# Nanobody substitutions against a bacterial DUF4240 domain-containing protein

Target sequence: MTEQQFWEMLEQLDWTHEGDDGRVVQPVVQTLARLPDEEIFEFDNILARKLHELDSRELVQKHYEKREKFSEDRFLYNRCVAVVNGREYYEAILARREKLDPDLGFEAILYVAEDAWDQKHPDKAGEYPHVPEPDYESGSNTALRESVKQNSTVPSLTVFLRRLFRRGDNKRKK

Starting nanobody, numbered sequentially like the target: QVQLQESGGGLVQPGGSLRLSCAASGTDIRYHRLGWYRQAPGKERELVASITASGKTQYAESVEGRFTISRDNVKNTLYLQMNSLKPEDTAMYYCRDFPRGSWGQGTQVTVSS

Here is the predicted structure of the unmutated complex.
């Protein structure tokens, strides 16, 4: 899968279901489930790369400029908004020509590749075999954060724990 | 503050046409996905049409072939050309700026003989 194909696939998001992020992403899940596993994994990697490129000190400061608390998860979900609103919006945010709204989030995009894989392999549901690269968790881009990485967790372990805790909540957000 | 101002609604006979406008201020729509939604009395708000920054469009099945969404990034304005209007198109029409999660106050379209 190329980056151009990634952005074209995100144009399949079904905004007729706005307010229900799980339904908004379903056309993308269904399309990916018809593709080879390698394409599902590469979609996941491209998504991770796009989120990783937004993990910068500048965007963190703008996101929390007037907030009392920084939340790594909220910042991640906020970066997801930049991706789901299309390439032009994403590139404008990256180039600092546009502002990301800190009050918005779109967590559901993080699970699309796994959901597609589960749909394609129902006998192995819950056993998604891929860890996206690079790490997209907030703070993992030490170059753009301009900091030495001082982490108590391995990046791939952090992504694994996020997915594990999602399942421990009994069901995915609708 | 982001503001969206819809205009161009009104009363029209079946088979008639209207052109809705949505002027945006406090935001630059150039890079934004935009949409038109409508809400009829007693019904939920529904997507009528959307347009990406690159110009790719999506339409509700009920309006496809009759309505055309367009944008003018220089004027910072979204449009909806509505042709072959039917009584079931009667609703309050709202503009949406997707990356901002913003709604306008709406413009009423009434299709009645």
């Amino acid at each position: 899968m190329t980056e151009q194909q990634f952005w074209e696939m995100l144009e399949q998001l079904d905004w007729t279901h706005e307010g229900d992020d799980g339904r908004v992403v379903q056309p993308v899940v269904q399309t990916l489930a018809r593709l080879p596993d390698e394409e599902i994994f590469e979609f996941d990697n491209i998504l991770a790369r796009k989120l990783h490129e937004l993990d910068s000190r500048e965007l963190v400061q703008k996101h929390y400029e007037k907030r009392e608390k920084f939340s790594e998860d909220r910042f991640l979900y906020n970066r997801c908004v930049a991706v789901v609103n299309g390439r032009e919006y994403y590139e404008a945010i990256l180039a600092r020509r546009e502002k990301l709204d800190p009050d918005l989030g779109f967590e559901a995009i993080l699970y699309v590749a796994e959901d597609a894989w589960d749909q394609k392999h129902p006998d192995k549901a819950g056993e998604y075999p891929h860890v996206p690269e690079p790490d997209y968790e907030s703070g993992s881009n030490t170059a753009l954060r301009e900091s030495v990485k001082q982490n108590s967790t391995v990046p791939s372990l952090t992504v694994f724990l996020r997915r594990l805790f999602r399942r421990g909540d009994n069901k995915r957000k609708k | 503050q982001v503001q969206l101002q819809e205009s161009g609604g009104g009363l029209v006979q079946p088979g008639g046409s209207l052109r809705l406008s949505c002027a945006a201020s406090g935001t630059d729509i150039r890079y934004h996905r935009l949409g038109w939604y409508r809400q009829a009395p007693g019904k939920e708000r529904e997507l009528v049409a959307s347009i990406t920054a690159s110009g790719k469009t999506q339409y509700a099945e009920s309006v496809e072939g009759r309505f055309t969404i367009s944008r003018d990034n220089v004027k910072n304005t979204l449009y909806l050309q509505m042709n072959s209007l039917k009584p079931e198109d009667t609703a309050m029409y709202y503009c949406r700026d997707f990356p901002r999660g913003s709604w306008g106050q709406g413009t009423q379209v009434t299709v009645s003989s």

The structures here are computed rather than measured, so every binding effect is a prediction.

## CDR3 and the target's loops

Round 1. In the starting nanobody, our initial reference, R30 has no stable contact, P99 rests against target N85 and Y89, and G101 grazes target L104. Does R30->Q/P99->N/G101->S improve binding, or is it a liability?

Prediction: It improves binding, and becomes the reference. Q30 stays uninvolved, N99 keeps the proline's partners, and S101 hydrogen-bonds to target D101 through both backbone and side chain. The added hydroxyl plausibly suits that acidic residue, though no substitution is tested separately.

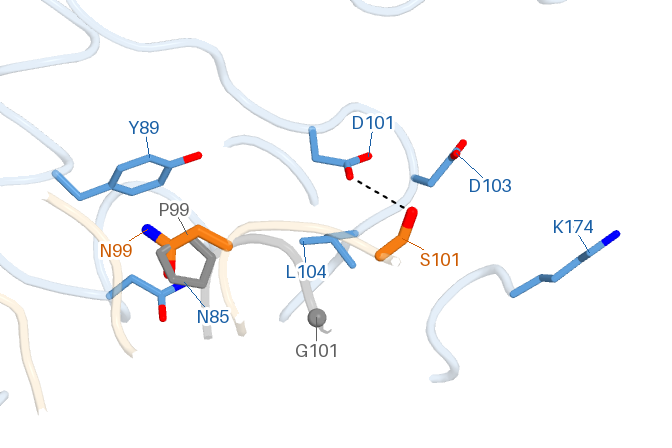
P99->N/G101->S with target N85, Y89, D101 and L104, showing old side chains in gray, new ones in orange and the target in blue. Here and below, any dashes link polar atoms that lie close in one sampled model; the text follows the consensus of the predictions, so the two can differ.

Round 2. Binder F98 lies against target E18. Any binding penalty from F98->L?

Prediction: Yes, a penalty, so the reference stays. L98 only skims target E18, N85 and L104. Binder Y37 and R96 gain polar contacts with E18, but in this background they apparently do not offset the looser packing.

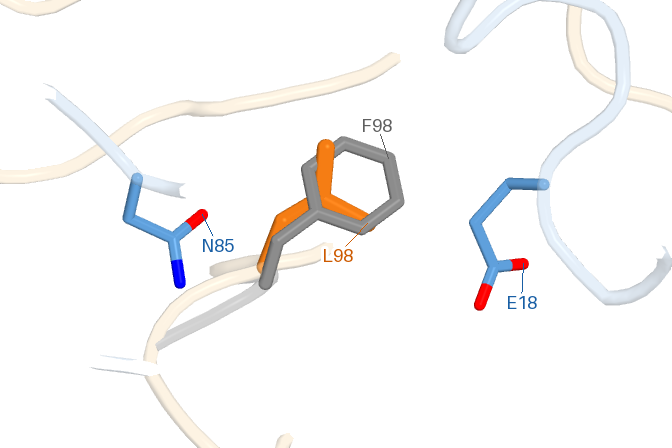
F98->L with target E18 and N85.

Round 3. Binder R100 forms a salt bridge with target E98 and a hydrogen bond to the target's K99 backbone. If R100->H were made, would you expect a stronger or weaker binder?

Prediction: Weaker, and R100 is kept. Histidine merely brushes target E98, D101 and L104. Shorter and mostly uncharged, it probably cannot reproduce either of arginine's bonds.

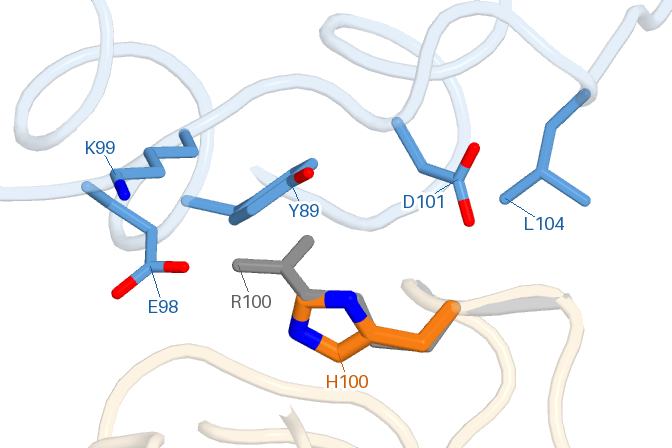
R100->H with target E98, K99, D101 and L104.

Round 4. Binder D28 grazes target E98, T52 has no stable partner, and F98 meets target E18. Is the D28->N/T52->N/F98->L variant worth pursuing for binding?

Prediction: Yes, it binds better, and all three substitutions carry forward. The asparagines make no new contacts, L98 sits loosely by target W15, E18 and L104, and binder Y37 and R96 again engage E18. Since F98->L lost alone, one or both asparagines seem to matter. Removing a negative charge near target E98 may help, but the contacts do not settle it.

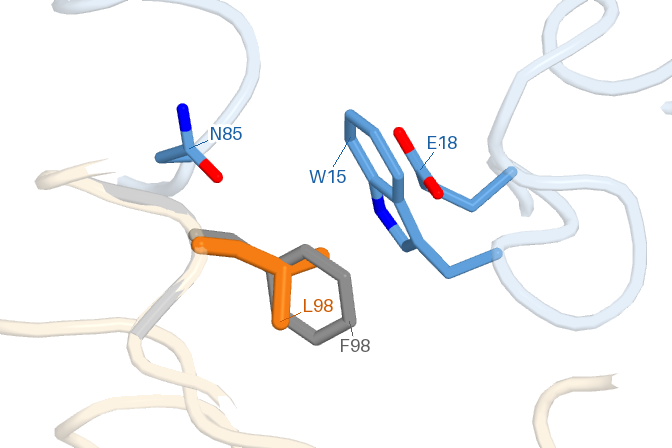
F98->L with target W15, E18 and N85.

## CDR1 and CDR2 along the target's helices

Round 5. Binder Y31 nestles against target E88, Y89, A92 and R97, hydrogen-bonding to R97. Sort Y31->M into one of three bins: stronger binder, weaker binder, or no change.

Prediction: Weaker binder, so Y31 stays. Methionine retains only target E88. A flexible chain likely covers this surface less well than a broad ring, and it lacks the hydroxyl.

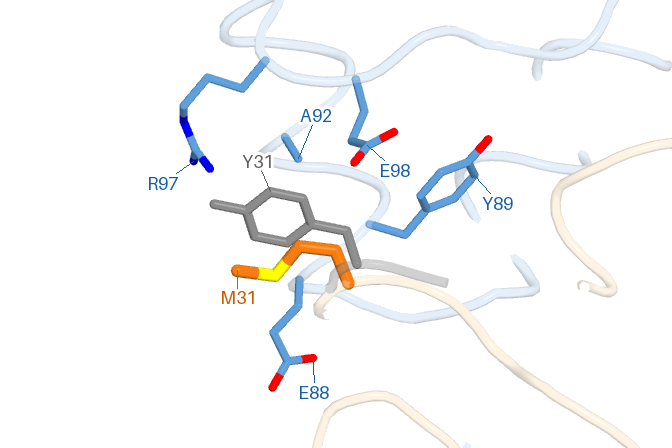
Y31->M with target E88, Y89, A92 and R97.

Round 6. Binder N28 lightly touches target E98, and S54 skims target E11 and E88. Binder R100 holds target E98 and K99, and now also hydrogen-bonds to target Y89. Does N28->H/S54->N/R100->Y improve binding, or is it a liability?

Prediction: It's a liability, and is dropped. H28 changes little and N54 gains hydrogen bonds to both glutamates, but Y100 makes only glancing contacts. Binder R33 also loses its hydrogen bond to target N85. Given round 3, removing R100 is the likeliest cost.

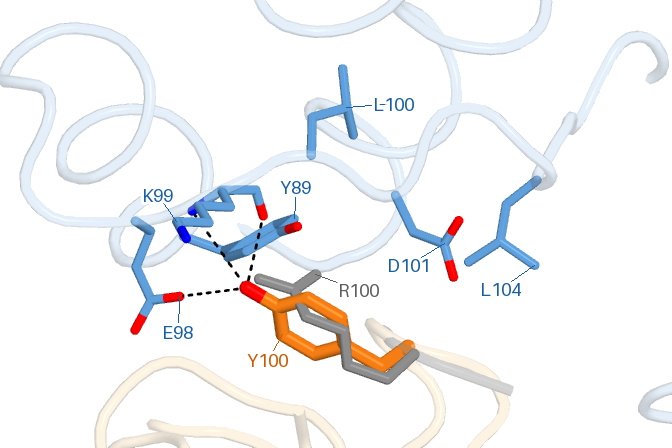
R100->Y with target Y89, E98, K99 and D101.

Round 7. Binder S54 sits lightly by target E11 and E88, K56 leans on E11, and N99 lies against target N85 and Y89. Any binding penalty from S54->Y/K56->H/N99->T?

Prediction: Yes, a large one, and the reference stands. The model cannot place this variant reliably, so its contacts offer no explanation and no single substitution can be blamed.

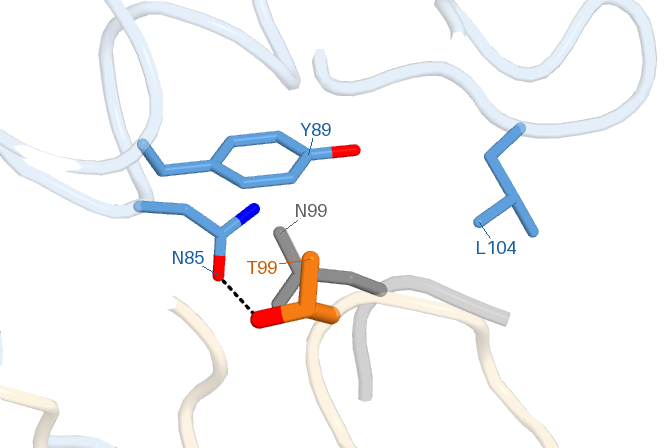
N99->T with target N85, Y89 and L104.

Round 8. Binder Y31 covers target E88, Y89, A92 and R97, S50 grazes target W15, and R100 bonds to target Y89, E98 and K99. Would you expect Y31->F/S50->F/R100->Q to give a stronger or weaker binder?

Prediction: Much weaker, so it is discarded. F31 keeps most of the packing but loses target R97. F50 settles against target W15, while binder Q58 loses that contact. Neutral Q100 makes none of arginine's bonds, probably contributing to the drop.

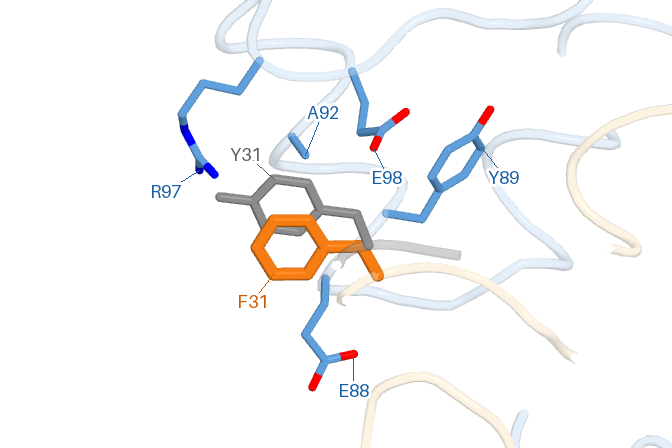
Y31->F with target E88, Y89, A92 and R97.

Round 9. Binder S54 has only slight contact with target E11 and E88. Is the S54->Y variant worth pursuing for binding?

Prediction: No, it binds far worse, and S54 stays. Tyrosine presses against target E88, and binder R33 loses its hydrogen bond to target N85. The bulky ring may shift the neighboring loops, which could also account for part of round 7.

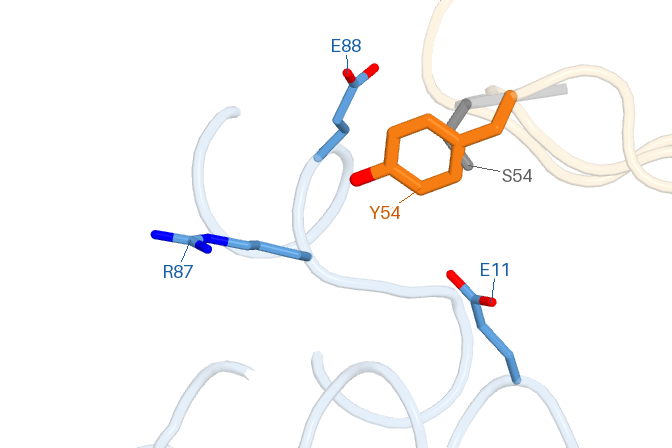
S54->Y with target E11, R87 and E88.

Round 10. Binder H32 rests against target Y89 and E98, hydrogen-bonding to E98. Where does H32->Y belong: stronger binder, weaker binder, or no change?

Prediction: Weaker binder, so H32 remains. Tyrosine preserves those contacts, but binder Y31 loses its packing with target Y89 and A92 and its bond to target R97. Despite gains elsewhere, the larger ring seems to cost more by unsettling its neighbor.

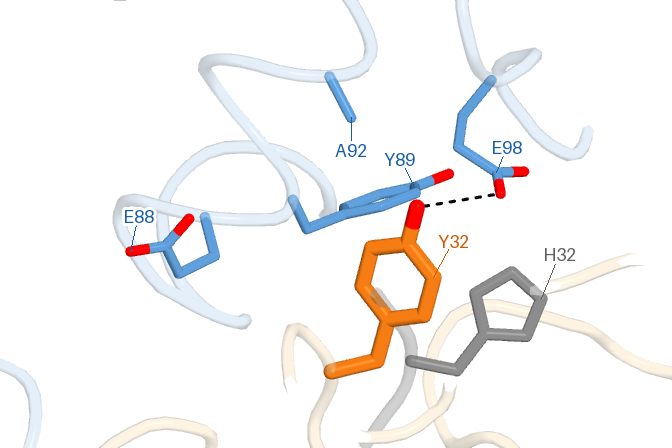
H32->Y with target E88, Y89, A92 and E98.

Round 11. Binder R33 lies against target W15 and hydrogen-bonds to target N85. Does R33->L improve binding, or is it a liability?

Prediction: It improves binding, and becomes the reference. L33 fits against both W15 and N85. Binder L98 now packs with target E18 and bonds to N85 through its backbone, although binder Y31 loses target Y89. A compact hydrophobic side chain probably suits the tryptophan and lets CDR3 settle closer.

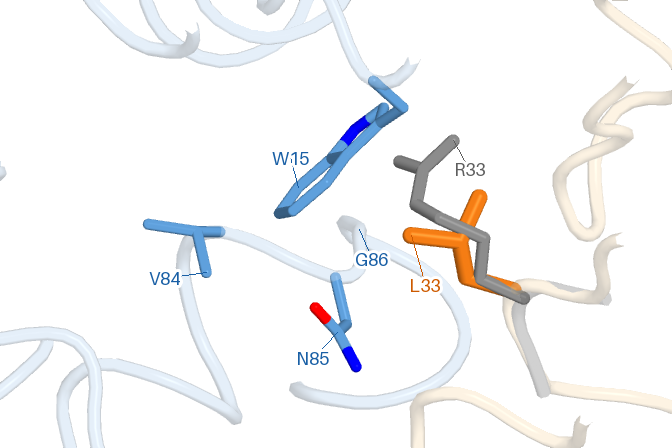
R33->L with target W15, V84, N85 and G86.

## CDR3 and CDR2 at the acidic patches

Round 12. Binder R96 and R100 form salt bridges with target E18 and E98, respectively. Binder S101 touches target L104 and bonds through its backbone to target D101. Any binding penalty from R96->S/R100->M/S101->K?

Prediction: Yes, a heavy one, and the reference holds. S96 has no stable contact, and M100 only brushes target D101 and L104. K101 takes over the salt bridge to E18 but abandons the serine's partners. One relocated charge apparently cannot replace both arginines.

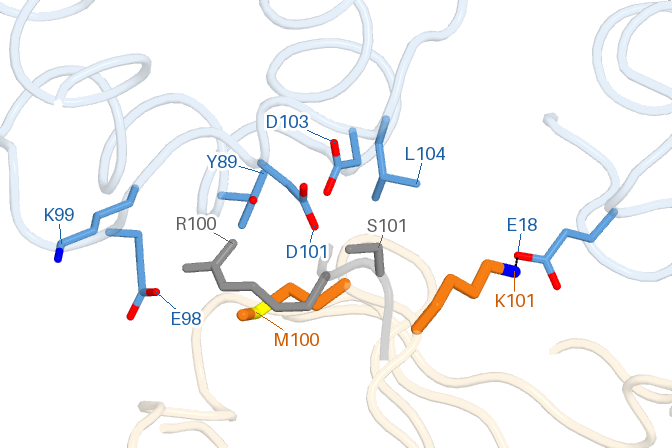
R100->M/S101->K with target E18, E98, D101 and L104.

Round 13. Binder R96 pairs with target E18, L98 contacts target E18 and N85, and S101 meets target D101 and L104. If R96->E/L98->F/S101->A were made, would you expect a stronger or weaker binder?

Prediction: Far weaker, and it is set aside. No dependable binding arrangement emerges. Repulsion between binder E96 and target E18 is plausible, but the three effects cannot be separated.

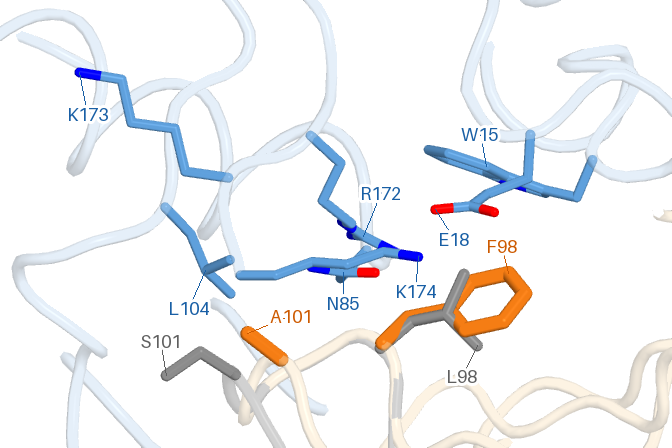
L98->F/S101->A with target W15, E18, N85 and L104.

Round 14. Binder N52 now hydrogen-bonds to target E11, R100 holds target Y89, E98 and K99, and S101 meets target D101 and L104. Is N52->R/R100->Y/S101->L worth pursuing for binding?

Prediction: No, it binds much worse, leaving the reference unchanged. R52 bonds to the target's backbone at E11 and L13, Y100 lies against target D101, and L101 touches target L104 and K174. These contacts probably cannot repay the lost bonds at binder positions 100 and 101.

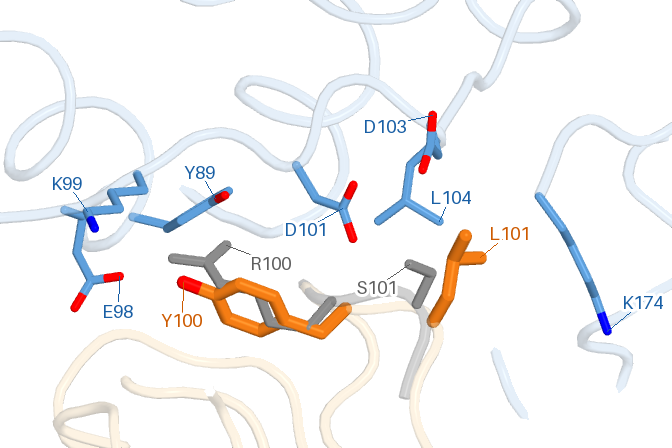
R100->Y/S101->L with target E98, D101, L104 and K174.

Round 15. Binder S50 and Y59 graze target W15 and T16, respectively, while S101 contacts target D101 and L104. Sort S50->D/Y59->L/S101->G: stronger binder, weaker binder, or no change?

Prediction: Much weaker binder, and it is not kept. The nanobody docks differently, with D50 and L59 lacking stable partners and G101 bonding backbone to backbone with target D103. Added negative charge may suit this acidic surface poorly, but the changed pose obscures the cause.

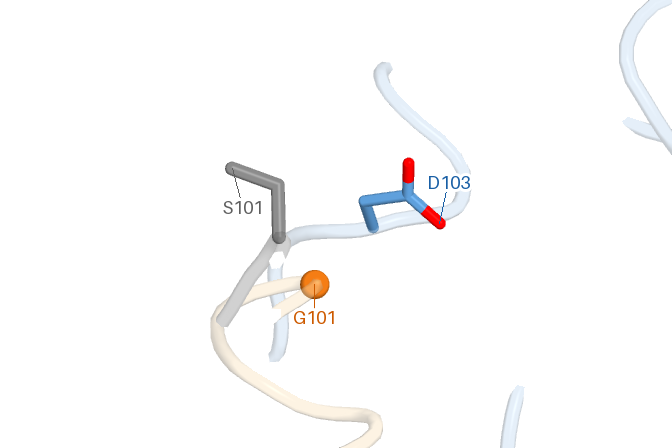
S101->G with target D103, the old binder overlaid on the new pose.

## What this target wants

The best design comes from round 11 and carries D28->N/R30->Q/R33->L/T52->N/F98->L/P99->N/G101->S. It is predicted to bind far better than the start, with a confidently modeled interface.

Its sequence: QVQLQESGGGLVQPGGSLRLSCAASGTNIQYHLLGWYRQAPGKERELVASINASGKTQYAESVEGRFTISRDNVKNTLYLQMNSLKPEDTAMYYCRDLNRSSWGQGTQVTVSS

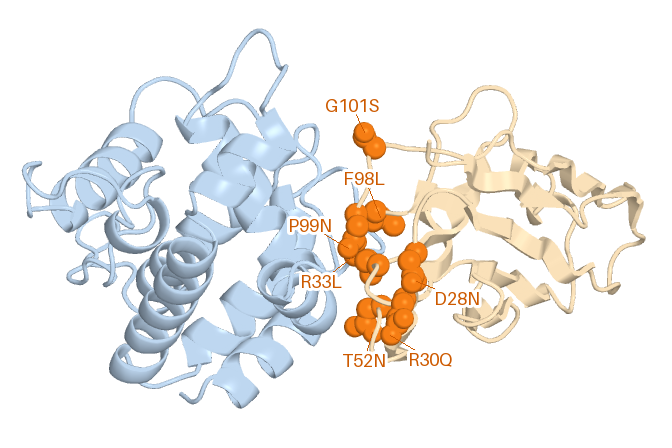
The final complex, with the target pale blue, the binder pale orange and side chains that differ from the start as orange spheres.

The predictions favor arginines facing the target's glutamates: binder R100 at E98 and, on less direct evidence, R96 at E18. Every variant lacking either fares worse. Along the target's E88 to A92 helix, they favor tyrosine at binder position 31 and histidine at 32, while leucine at 33 suits target W15.

Small polar binder residues complete the modeled interface, with N52 at target E11, N99 at target N85 and S101 at target D101. These arrive in combinations, so their individual value is uncertain, and leucine at binder position 98 wins only alongside other substitutions.

The predictions argue against tyrosine at binder position 32 or 54 and, more tentatively, against acidic residues at 50 or 96. Above all, they discourage trading the R100 salt bridge for new contacts elsewhere.